An antibody Fv and its variants against the biofilm growth-associated repressor

The starting design is an antibody Fv whose heavy chain (HC) and light chain (LC) loops sit against a mostly helical face of the biofilm growth-associated repressor from Rhodobacterales. All structures and binding effects here are computed predictions, not measurements.

Target sequence: MAKNAENAAAYLKTLAHSGRLMILCHIGSGEKSVSELEEILDLRQAAVSQMLARLREEGLVSTRREGKTIYYSLADDNTSQVISLLYALFCGPQPE

Starting design: VH: QITLKESGPTLVKPTQTLTLTCTFSGFSLSTSDRPVSWIRQPPGKALEWLALIIDENHKSNNPSLKSRLTVTKDTSKNQVVLTMTNMDPVDTATYYCARSNPAGAFEYWGQGTLVTVSS VL: DIQMTQSPSSLSTSVGDRVTITCRASQGVEDDLAWYQQKPGKAPKLLIYEADTLQSGVASRFSGSGSGTDFTFTISSLQPEDVATYFCQQSDWGIYTFGQGTKLEIK

Backbone model:
Amino acid sequence: MAKNAENAAAYLKTLAHSGRLMILCHIGSGEKSVSELEEILDLRQAAVSQMLARLREEGLVSTRREGKTIYYSLADDNTSQVISLLYALFCGPQPE
Amino acid sequence: QITLKESGPTLVKPTQTLTLTCTFSGFSLSTSDRPVSWIRQPPGKALEWLALIIDENHKSNNPSLKSRLTVTKDTSKNQVVLTMTNMDPVDTATYYCARSNPAGAFEYWGQGTLVTVSS
Amino acid sequence: DIQMTQSPSSLSTSVGDRVTITCRASQGVEDDLAWYQQKPGKAPKLLIYEADTLQSGVASRFSGSGSGTDFTFTISSLQPEDVATYFCQQSDWGIYTFGQGTKLEIK
């Protein structure tokens, strides 16, 4: 019980960063390269690479290599569901 | 037990190229994607991050030094190598290699090696 | 090009006292801030990362707080072995920047 709460808290702490959330939201709609994320987020390669390294180490993203380019996507359905929920709550209100 | 050790020359002349090697023990570079960085500290001054490598497709250099730095990973020797061109006396510092945790904090450090640049 | 400004530059206090060191970033870094201890001739030792998370094996008298631009490092009850230089480090912009350090001594 306490261990499950610690695991969930660690997961949430990984998500508690605006840049990492933006990366996850963008790759949730389709895989992206580092270069594509740099352009979308208007961030330096080092910043994007560091955020991706964090997400990869925590198991939230997967990679696919095509030549010299690496593409990032969400690692599993659990992460996809969490990101979809956050998007619905904060980024996607529809006019009533 | 994870340890890191820097090796290379301790005296370099201005304009020469510095090559430093970080050798890992208790940790295999071939099976891990943990980021490895080079960081320097001039005597009595703040630390300055130089570069990081995860693999050949995930590298970053300090922009102020970008064209001078090359970082590579030799998994067969369990080593990370830094090359820094056009050394100048202002580059005199203790050079560390370090491995970061996923949050970007440096949790494992080598002992450091002092590199003096003088004629 | 985020500058990290630490305060104070040096501090002398007594065993058992509460120590507070601050770090200010020139731009917001969210919680991407770490605190290190460095003793003379030694490599830095990580104490705190992500502003308030204690590194494994580090004594509970060390703590951190803050977000954005203003961060605080606290030693709740100073011990003799805590004599060292302490500094902060940010990583939010993908460029790692370190504070200049605070030298801590015991009276």
């Amino acid at each position: 019980m306490a261990k499950n709460a610690e695991n969930a808290a660690a997961y949430l702490k990984t998500l508690a960063h605006s840049g990492r959330l933006m990366i996850l939201c963008h790759i949730g709609s389709g895989e992206k390269s580092v270069s594509e994320l740099e352009e979308i987020l208007d961030l330096r390669q080092a910043a994007v690479s560091q955020m991706l390294a964090r997400l990869r180490e925590e198991g939230l993203v997967s990679t696919r290599r095509e030549g010299k380019t690496i593409y990032y996507s969400l690692a599993d359905d659990n992460t996809s569901q969490v990101i979809s929920l956050l998007y619905a709550l904060f980024c996607g209100p529809q006019p009533e | 037990q994870i340890t890191l050790k820097e090796s290379g020359p301790t005296l370099v002349k201005p304009t020469q190229t510095l090559t430093l090697t970080c050798t890992f023990s208790g940790f295999s570079l071939s099976t891990s994607d943990r980021p490895v960085s080079w960081i320097r500290q001039p005597p009595g001054k703040a630390l300055e991050w130089l570069a990081l490598i995860i693999d050949e497709n995930h590298k970053s250099n300090n922009p102020s030094l970008k064209s001078r730095l090359t970082v590579t990973k030799d998994t067969s020797k369990n080593q990370v190598v830094l090359t820094m061109t056009n050394m100048d006396p202002v580059d005199t510092a203790t050079y560390y290699c370090a491995r970061s945790n996923p949050a970007g904090a440096f949790e494992y450090w080598g002992q450091g090696t002092l590199v003096t640049v003088s004629s | 090009d985020i500058q990290m400004t630490q305060s104070p530059s040096s501090l002398s206090t007594s065993v058992g006292d509460r120590v507070t060191i601050t770090c200010r970033a020139s731009q917001g870094v969210e919680d991407d801030l770490a605190w290190y201890q460095q003793k003379p001739g030694k490599a830095p030792k990580l104490l705190i990362y992500e502003a308030d998370t204690l590194q494994s094996g580090v004594a509970s008298r060390f703590s951190g707080s803050g977000s954005g631009t203003d961060f605080t490092f606290t030693i709740s009850s100073l011990q003799p072995e805590d004599v060292a230089t302490y500094f902060c480090q940010q990583s939010d912009w993908g460029i790692y920047t370190f504070g200049q350090g605070t030298k801590l001594e015991i009276k």

Numbering runs sequentially along each chain, and residues without an HC or LC label belong to the target. Acidic binder residues meet several of the target's positive charges: HC Asp33 pairs with Arg56, LC Glu50 with Lys13 and Arg54, and LC Asp52 with Lys13. LC Glu30, LC Asp32 and LC Asp92 gather around the loop bearing His17, while LC Ser91 and LC Tyr96 hydrogen-bond to Gln50. Each round compares a variant with the working design, meaning the best one so far.

Round 1. Does HC Arg34Ser compromise binding?

Prediction: No, binding is intact. In CDR-H1, arginine forms a salt bridge with the target's Glu57, whereas serine makes no lasting contact. HC Ser60 also leaves Ala46, and LC Asp92 loses its hydrogen bond to His17. These contacts appear dispensable here, but the swap offers no gain and is set aside.

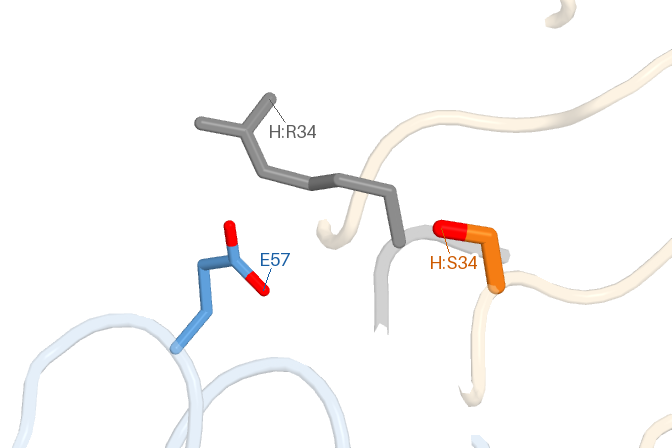
HC Arg34Ser beside Glu57, with the old side chain gray, the new one orange and the target residue blue. Throughout, dashed lines are the polar contacts of just the one model drawn; some don't hold up in repeat predictions, and the text doesn't count them.

Round 2. Does LC Ile95Leu cost us anything in binding?

Prediction: No cost; binding holds. Either side chain at this CDR-L3 position rests against the target's Arg44, as might be expected of two hydrophobic isomers. The working design keeps isoleucine.

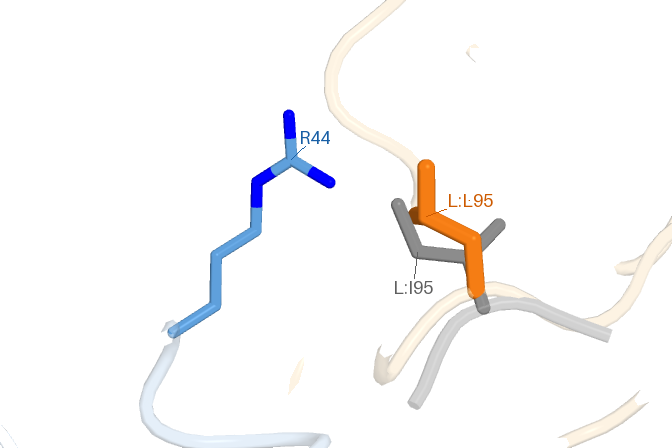
LC Ile95Leu beside the target's Arg44.

Round 3. Is this binder improved by LC Asp32Glu?

Prediction: It appears not; little changes. Aspartate in CDR-L1 hydrogen-bonds to His17. The longer glutamate leans against that histidine and reaches Arg20 for a salt bridge. The trade seems roughly even, and aspartate stays.

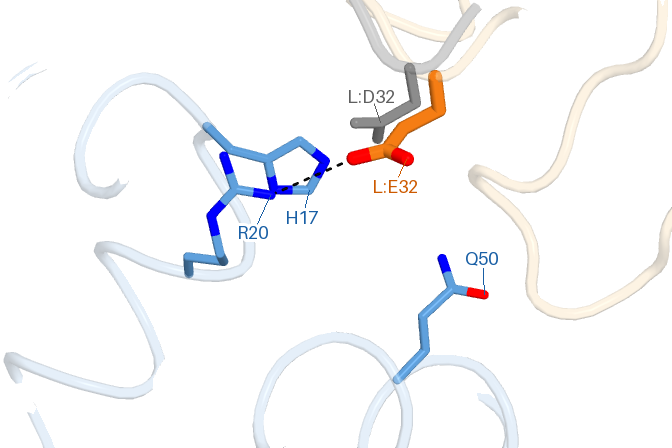
LC Asp32Glu with the target's His17, Arg20 and Gln50.

Round 4. Is binding compromised by LC Trp93Leu?

Prediction: No, it is about the same. This CDR-L3 tryptophan only grazes Ala47, and leucine brushes Arg44 and Ala47. The large ring seems to contribute little in this pose. The working design is unchanged.

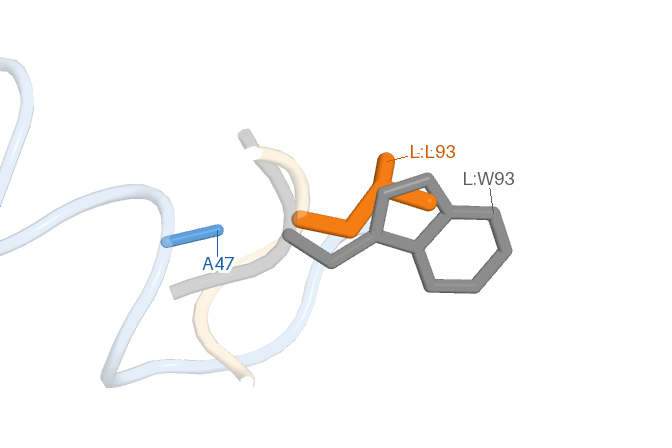
LC Trp93Leu near the target's Ala47.

Round 5. Do HC Asp33Asn, LC Thr53Asn and LC Gly94His together cost us anything?

Prediction: Yes, binding weakens. Beforehand, HC Asp33 forms a salt bridge with Arg56, LC Thr53 in CDR-L2 hydrogen-bonds to Lys13, and LC Gly94 in CDR-L3 lies just within reach of Ala46, Ala47 and Gln50. The variant cannot be placed reliably, so its contacts are unknown. Lost charge or added bulk could be responsible, and none of the swaps is kept.

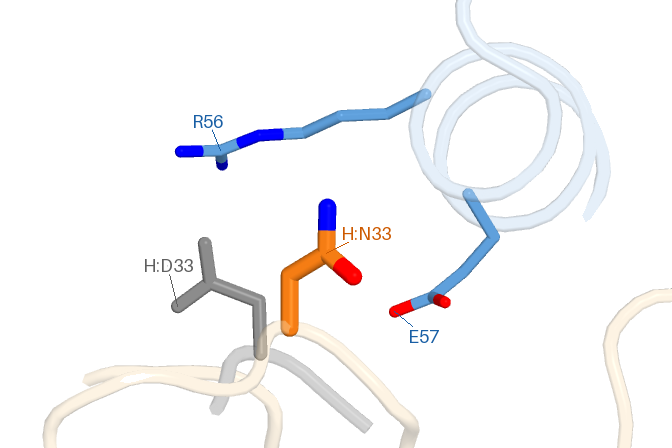
HC Asp33Asn, laid onto the working design's pose, with the target's Arg56 and Glu57.

Round 6. Does HC Asn57Glu improve the binder?

Prediction: Apparently not; binding stays level. Asparagine in CDR-H2 hardly reaches Lys68. Glutamate lies against that lysine, and its backbone hydrogen-bonds to Gln45. The added contacts bring no evident benefit, so asparagine remains.

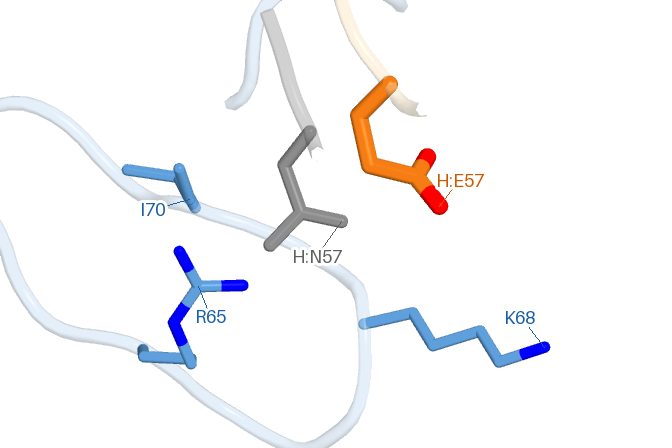
HC Asn57Glu with the target's Arg65, Lys68 and Ile70.

Round 7. Does LC Gly94Lys compromise binding?

Prediction: Yes, binding is compromised. Glycine skims the helix at Ala46, Ala47 and Gln50, while the lysine variant has no dependable pose. A long side chain may not fit there, and its positive charge may be unwelcome near Arg44. Glycine stays.

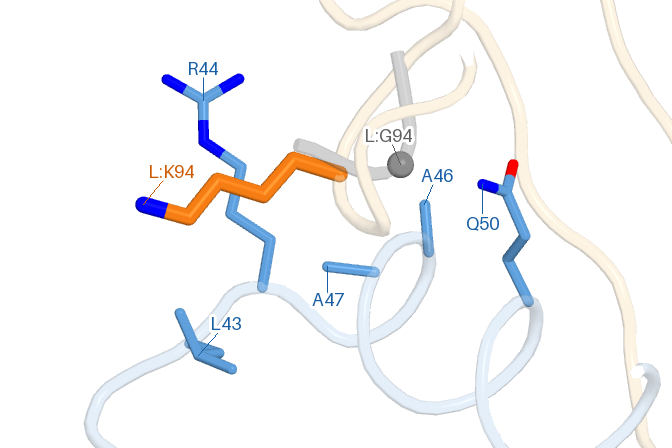
LC Gly94Lys, laid onto the working design's pose, with the target's Arg44, Ala46, Ala47 and Gln50.

Round 8. Is there a cost in binding to HC Asp33Glu?

Prediction: No cost; binding holds. Glutamate preserves the salt bridge from CDR-H1 to Arg56 and also lies along that arginine. Either acid seems to serve, and the working design keeps aspartate.

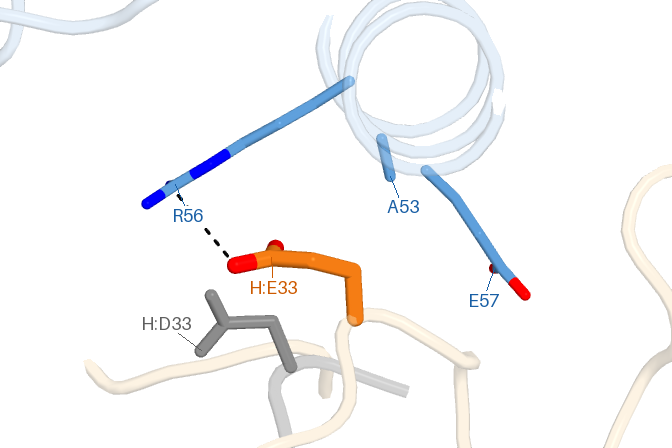
HC Asp33Glu with the target's Ala53, Arg56 and Glu57.

Round 9. Is this binder improved by LC Gly94Ile?

Prediction: It appears not; binding worsens. Glycine's close approach to Ala46, Ala47 and Gln50 gives way to an uncertain placement of the binder. Since uncharged isoleucine suffers as lysine does, bulk or lost backbone flexibility is a likelier cause than charge. The swap is dropped.

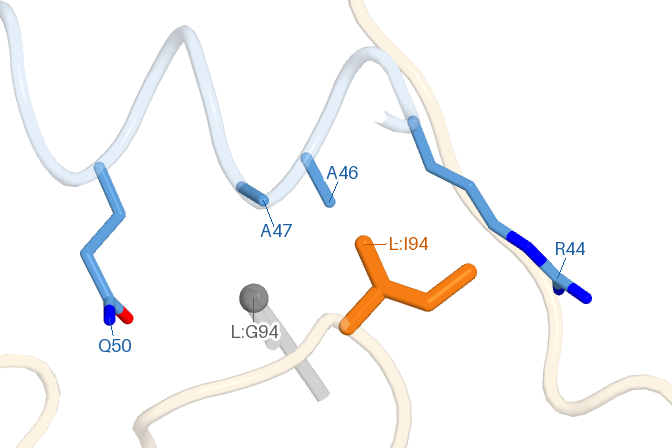
LC Gly94Ile with the target's Arg44, Ala46, Ala47 and Gln50.

Round 10. Does binding suffer with LC Glu30Gly?

Prediction: Yes, it weakens. This CDR-L1 glutamate rests against His17 and hydrogen-bonds to both the backbone and the side chain of Ser18. With glycine, no trustworthy pose emerges, which suggests that the glutamate anchors the binder to this loop. Glutamate is retained.

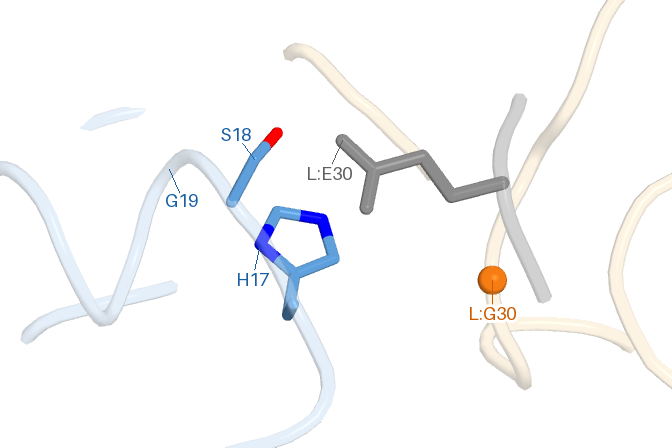
LC Glu30Gly with the target's His17, Ser18 and Gly19.

Round 11. Do HC Asn57Ala, LC Asp32Ser and LC Gly94Trp cost us any binding?

Prediction: Yes, some binding is lost. In the working design, HC Asn57 brushes Lys68, LC Asp32 hydrogen-bonds to His17, and LC Gly94 skims the helix around Ala47. The variant's pose is too uncertain to read. Tryptophan in place of glycine fits the earlier pattern, although the other swaps may contribute. All three are discarded.

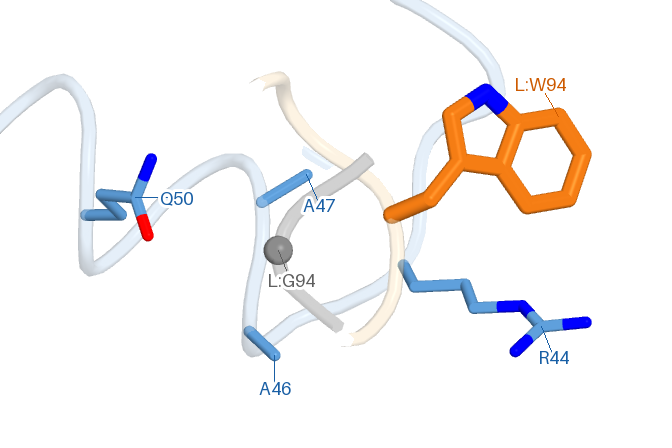
LC Gly94Trp, laid onto the working design's pose, with the target's Arg44, Ala46, Ala47 and Gln50.

Round 12. Is this binder improved by HC Ile54Phe?

Prediction: It appears so. Isoleucine in CDR-H2 has no consistent contact with the target, but phenylalanine settles against Ser49 and Gln50. Nearby, HC His58 gains contact with Gln45 while HC Ser60 leaves Ala46. The longer, flat ring probably spans a gap to the helix that isoleucine cannot. This variant becomes the working design.

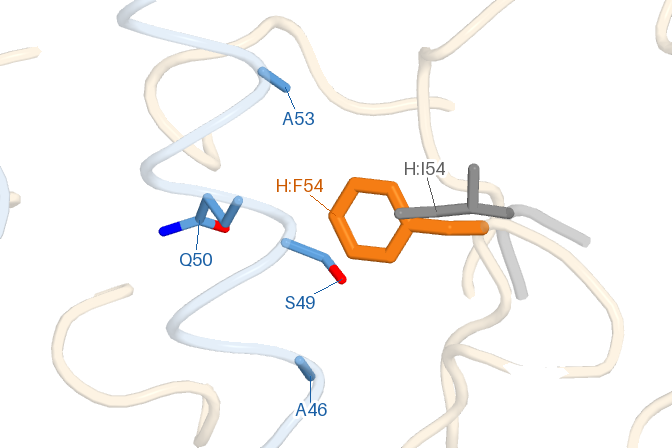
HC Ile54Phe, with the old binder laid onto the new pose, beside the target's Ala46, Ser49, Gln50 and Ala53.

Round 13. Do HC Phe54Met, HC Asn57Ser and LC Glu50Pro compromise binding?

Prediction: Yes, severely. Before the swaps, HC Phe54 meets Ser49 and Gln50, the HC Asn57 backbone hydrogen-bonds to Gln45, and LC Glu50 touches Lys13 and pairs with Arg54. Afterwards the binder has no reliable placement. Proline removes a charge and may distort CDR-L2, while methionine gives up the ring, but their effects cannot be separated. The working design stands.

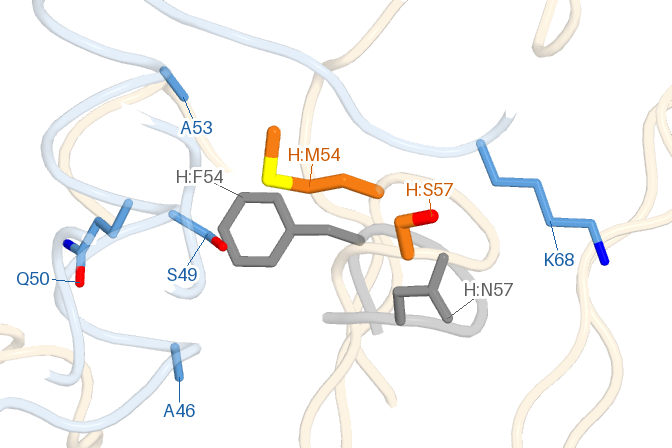
HC Phe54Met and HC Asn57Ser with the target's Ala46, Ser49, Gln50, Ala53 and Lys68.

Round 14. Does HC Phe54Leu cost us anything?

Prediction: Yes, binding drops. Phenylalanine sits against Ser49 and Gln50, whereas leucine only grazes Ser49. With leucine and isoleucine both falling short, reach or shape seems to matter beyond hydrophobicity alone. Phenylalanine stays.

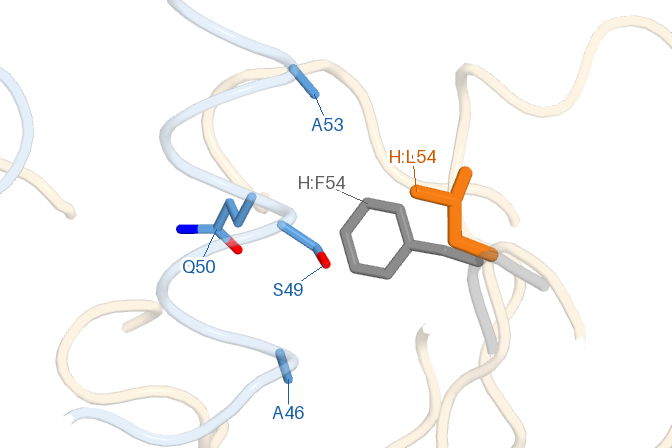
HC Phe54Leu with the target's Ala46, Ser49, Gln50 and Ala53.

Round 15. Is the binder improved by HC Pro102Ala, LC Glu30Ser and LC Asp32Glu?

Prediction: It appears not; binding worsens. In CDR-H3, alanine keeps proline's contacts with Arg54 and Glu57. LC Ser30 loses glutamate's hydrogen bonds to Ser18 and scarcely reaches His17, while LC Glu32 trades the His17 bond for a salt bridge with Arg20. Elsewhere, LC Trp93 gains contact with His17 and Gly19, and LC Thr53 releases Lys13. Given rounds 3 and 10, losing LC Glu30 is the likeliest cause, though it is not isolated here. The set is not kept.

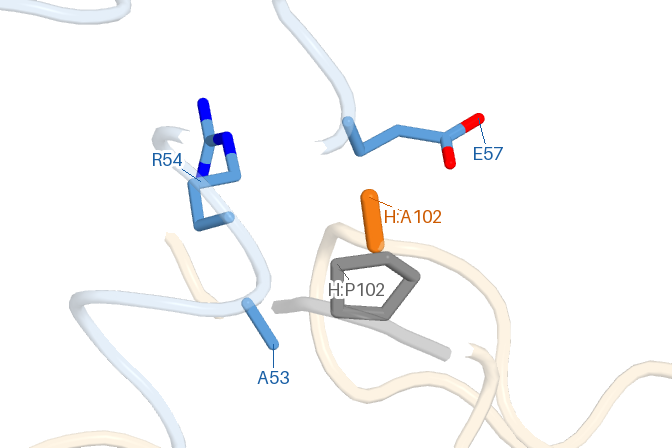
HC Pro102Ala with the target's Ala53, Arg54 and Glu57.

Round 16. Do HC Asp55Ser, HC Pro102Ala and LC Ile95Leu compromise binding?

Prediction: They don't; they strengthen it. HC Ala102 adds Ala53 to proline's contacts with Arg54 and Glu57. LC Leu95 meets Arg44 just as isoleucine does, and neither residue at HC position 55 in CDR-H2 holds a steady contact. Elsewhere, HC Glu56 reaches Ile70, HC His58 hydrogen-bonds to Ser49 and LC Trp93 meets Gly19, while HC Asn57 loses its backbone bond to Gln45. The interface may be settling differently, and no single swap can take the credit. All three enter the working design.

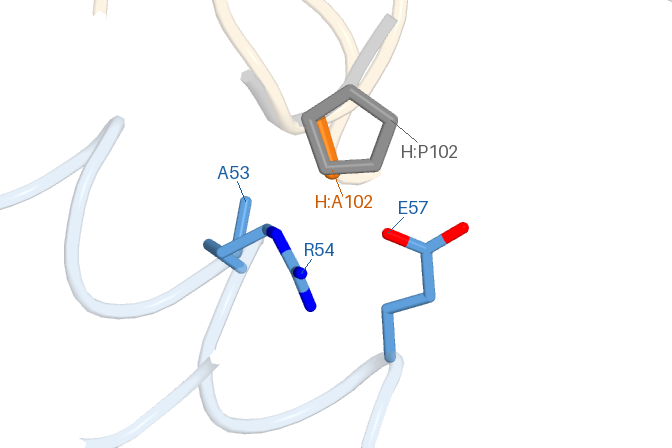
HC Pro102Ala beside the target's Ala53, Arg54 and Glu57.

Round 17. Is there a cost to combining HC Phe54Leu, HC Ser60Gly and LC Glu30Asp?

Prediction: Yes, a large one. In the working design, HC Phe54 rests against Ala46 and Ser49, HC Ser60 in CDR-H2 brushes Arg44 and Ala46, and LC Glu30 holds His17 and Ser18. The variant cannot be positioned with any certainty. Leucine is unfavorable alone in round 14, aspartate may be too short for the Ser18 bonds, and glycine may loosen its loop, but the share of each is unknown. None is carried forward.

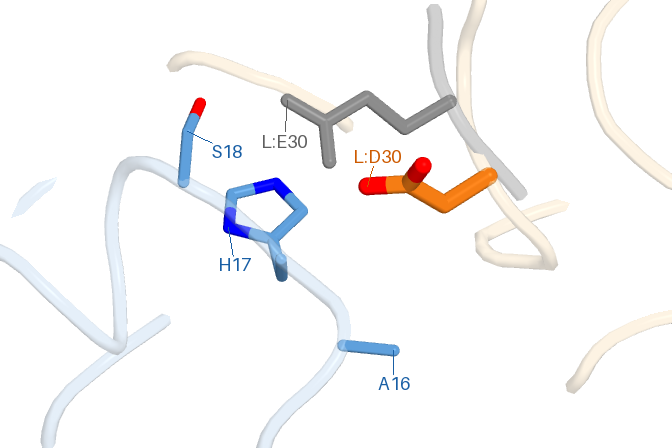
LC Glu30Asp with the target's Ala16, His17 and Ser18.

Round 18. Is this binder improved by LC Trp93Asp?

Prediction: It appears so. Tryptophan by now lies against Gly19, Met22, Leu43 and Met51, whereas aspartate only brushes Arg44 and Ala47. The HC Ala103 backbone gains a hydrogen bond to Gln50, while HC Glu56 leaves Ile70 and HC His58 loses its bond to Ser49. These contacts do not readily explain the gain, though a small acid may suit the positive surface around Arg44. The swap is kept.

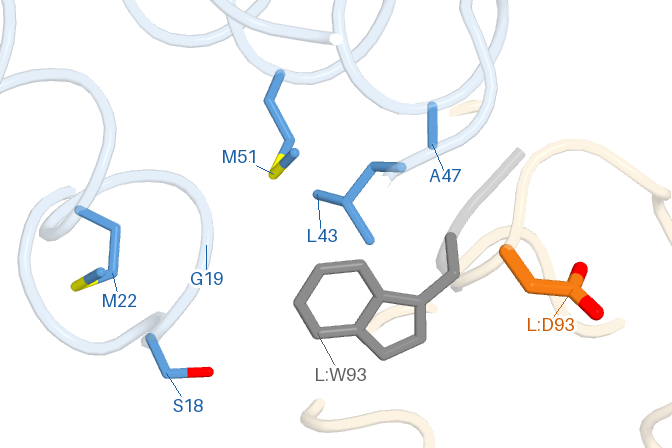
LC Trp93Asp with the target's Gly19, Met22, Leu43, Ala47 and Met51.

The round 18 variant is the best overall and is predicted to bind far better than the start, with a confidently modelled interface. It carries HC Ile54Phe, HC Asp55Ser, HC Pro102Ala, LC Trp93Asp and LC Ile95Leu.

Final design: VH: QITLKESGPTLVKPTQTLTLTCTFSGFSLSTSDRPVSWIRQPPGKALEWLALIFSENHKSNNPSLKSRLTVTKDTSKNQVVLTMTNMDPVDTATYYCARSNAAGAFEYWGQGTLVTVSS VL: DIQMTQSPSSLSTSVGDRVTITCRASQGVEDDLAWYQQKPGKAPKLLIYEADTLQSGVASRFSGSGSGTDFTFTISSLQPEDVATYFCQQSDDGLYTFGQGTKLEIK

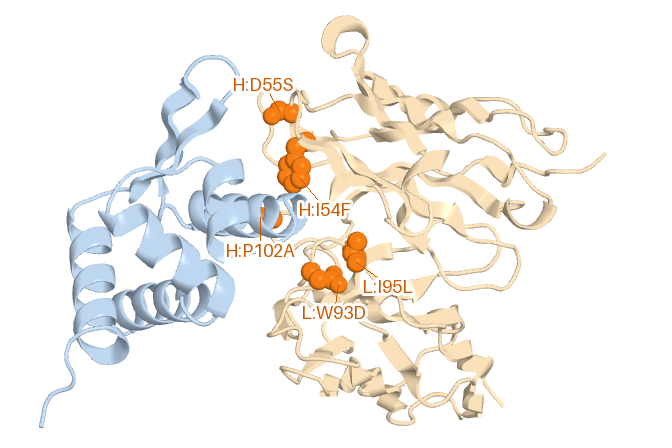
The final complex, with the target pale blue, the binder pale orange and side chains that differ from the start as orange spheres.

Against this target, the predictions favor an acidic light chain surface. Glutamate at LC position 30 holds the His17 and Ser18 loop, with LC Asp32 and LC Asp92 also bonding to His17. LC Glu50 pairs with Arg54 and LC Asp52 with Lys13, and aspartate is preferred to tryptophan at LC position 93.

Along the helix, they favor phenylalanine at HC position 54 against Ser49, glycine at LC position 94, and hydrogen bonds to Gln50 from LC Tyr96 and the backbones of LC Ser91 and HC Ala103. Alanine at HC position 102 fits against Ala53, Arg54 and Glu57, although its support comes only from combined swaps. Either acid serves at HC position 33, and either leucine or isoleucine at LC position 95.

The predictions argue against adding bulk at LC position 94, shortening LC Glu30, or replacing the HC Phe54 ring with an aliphatic side chain. They also caution against judging a swap by added contacts alone, since a new salt bridge or hydrogen bond can leave expected binding where it was.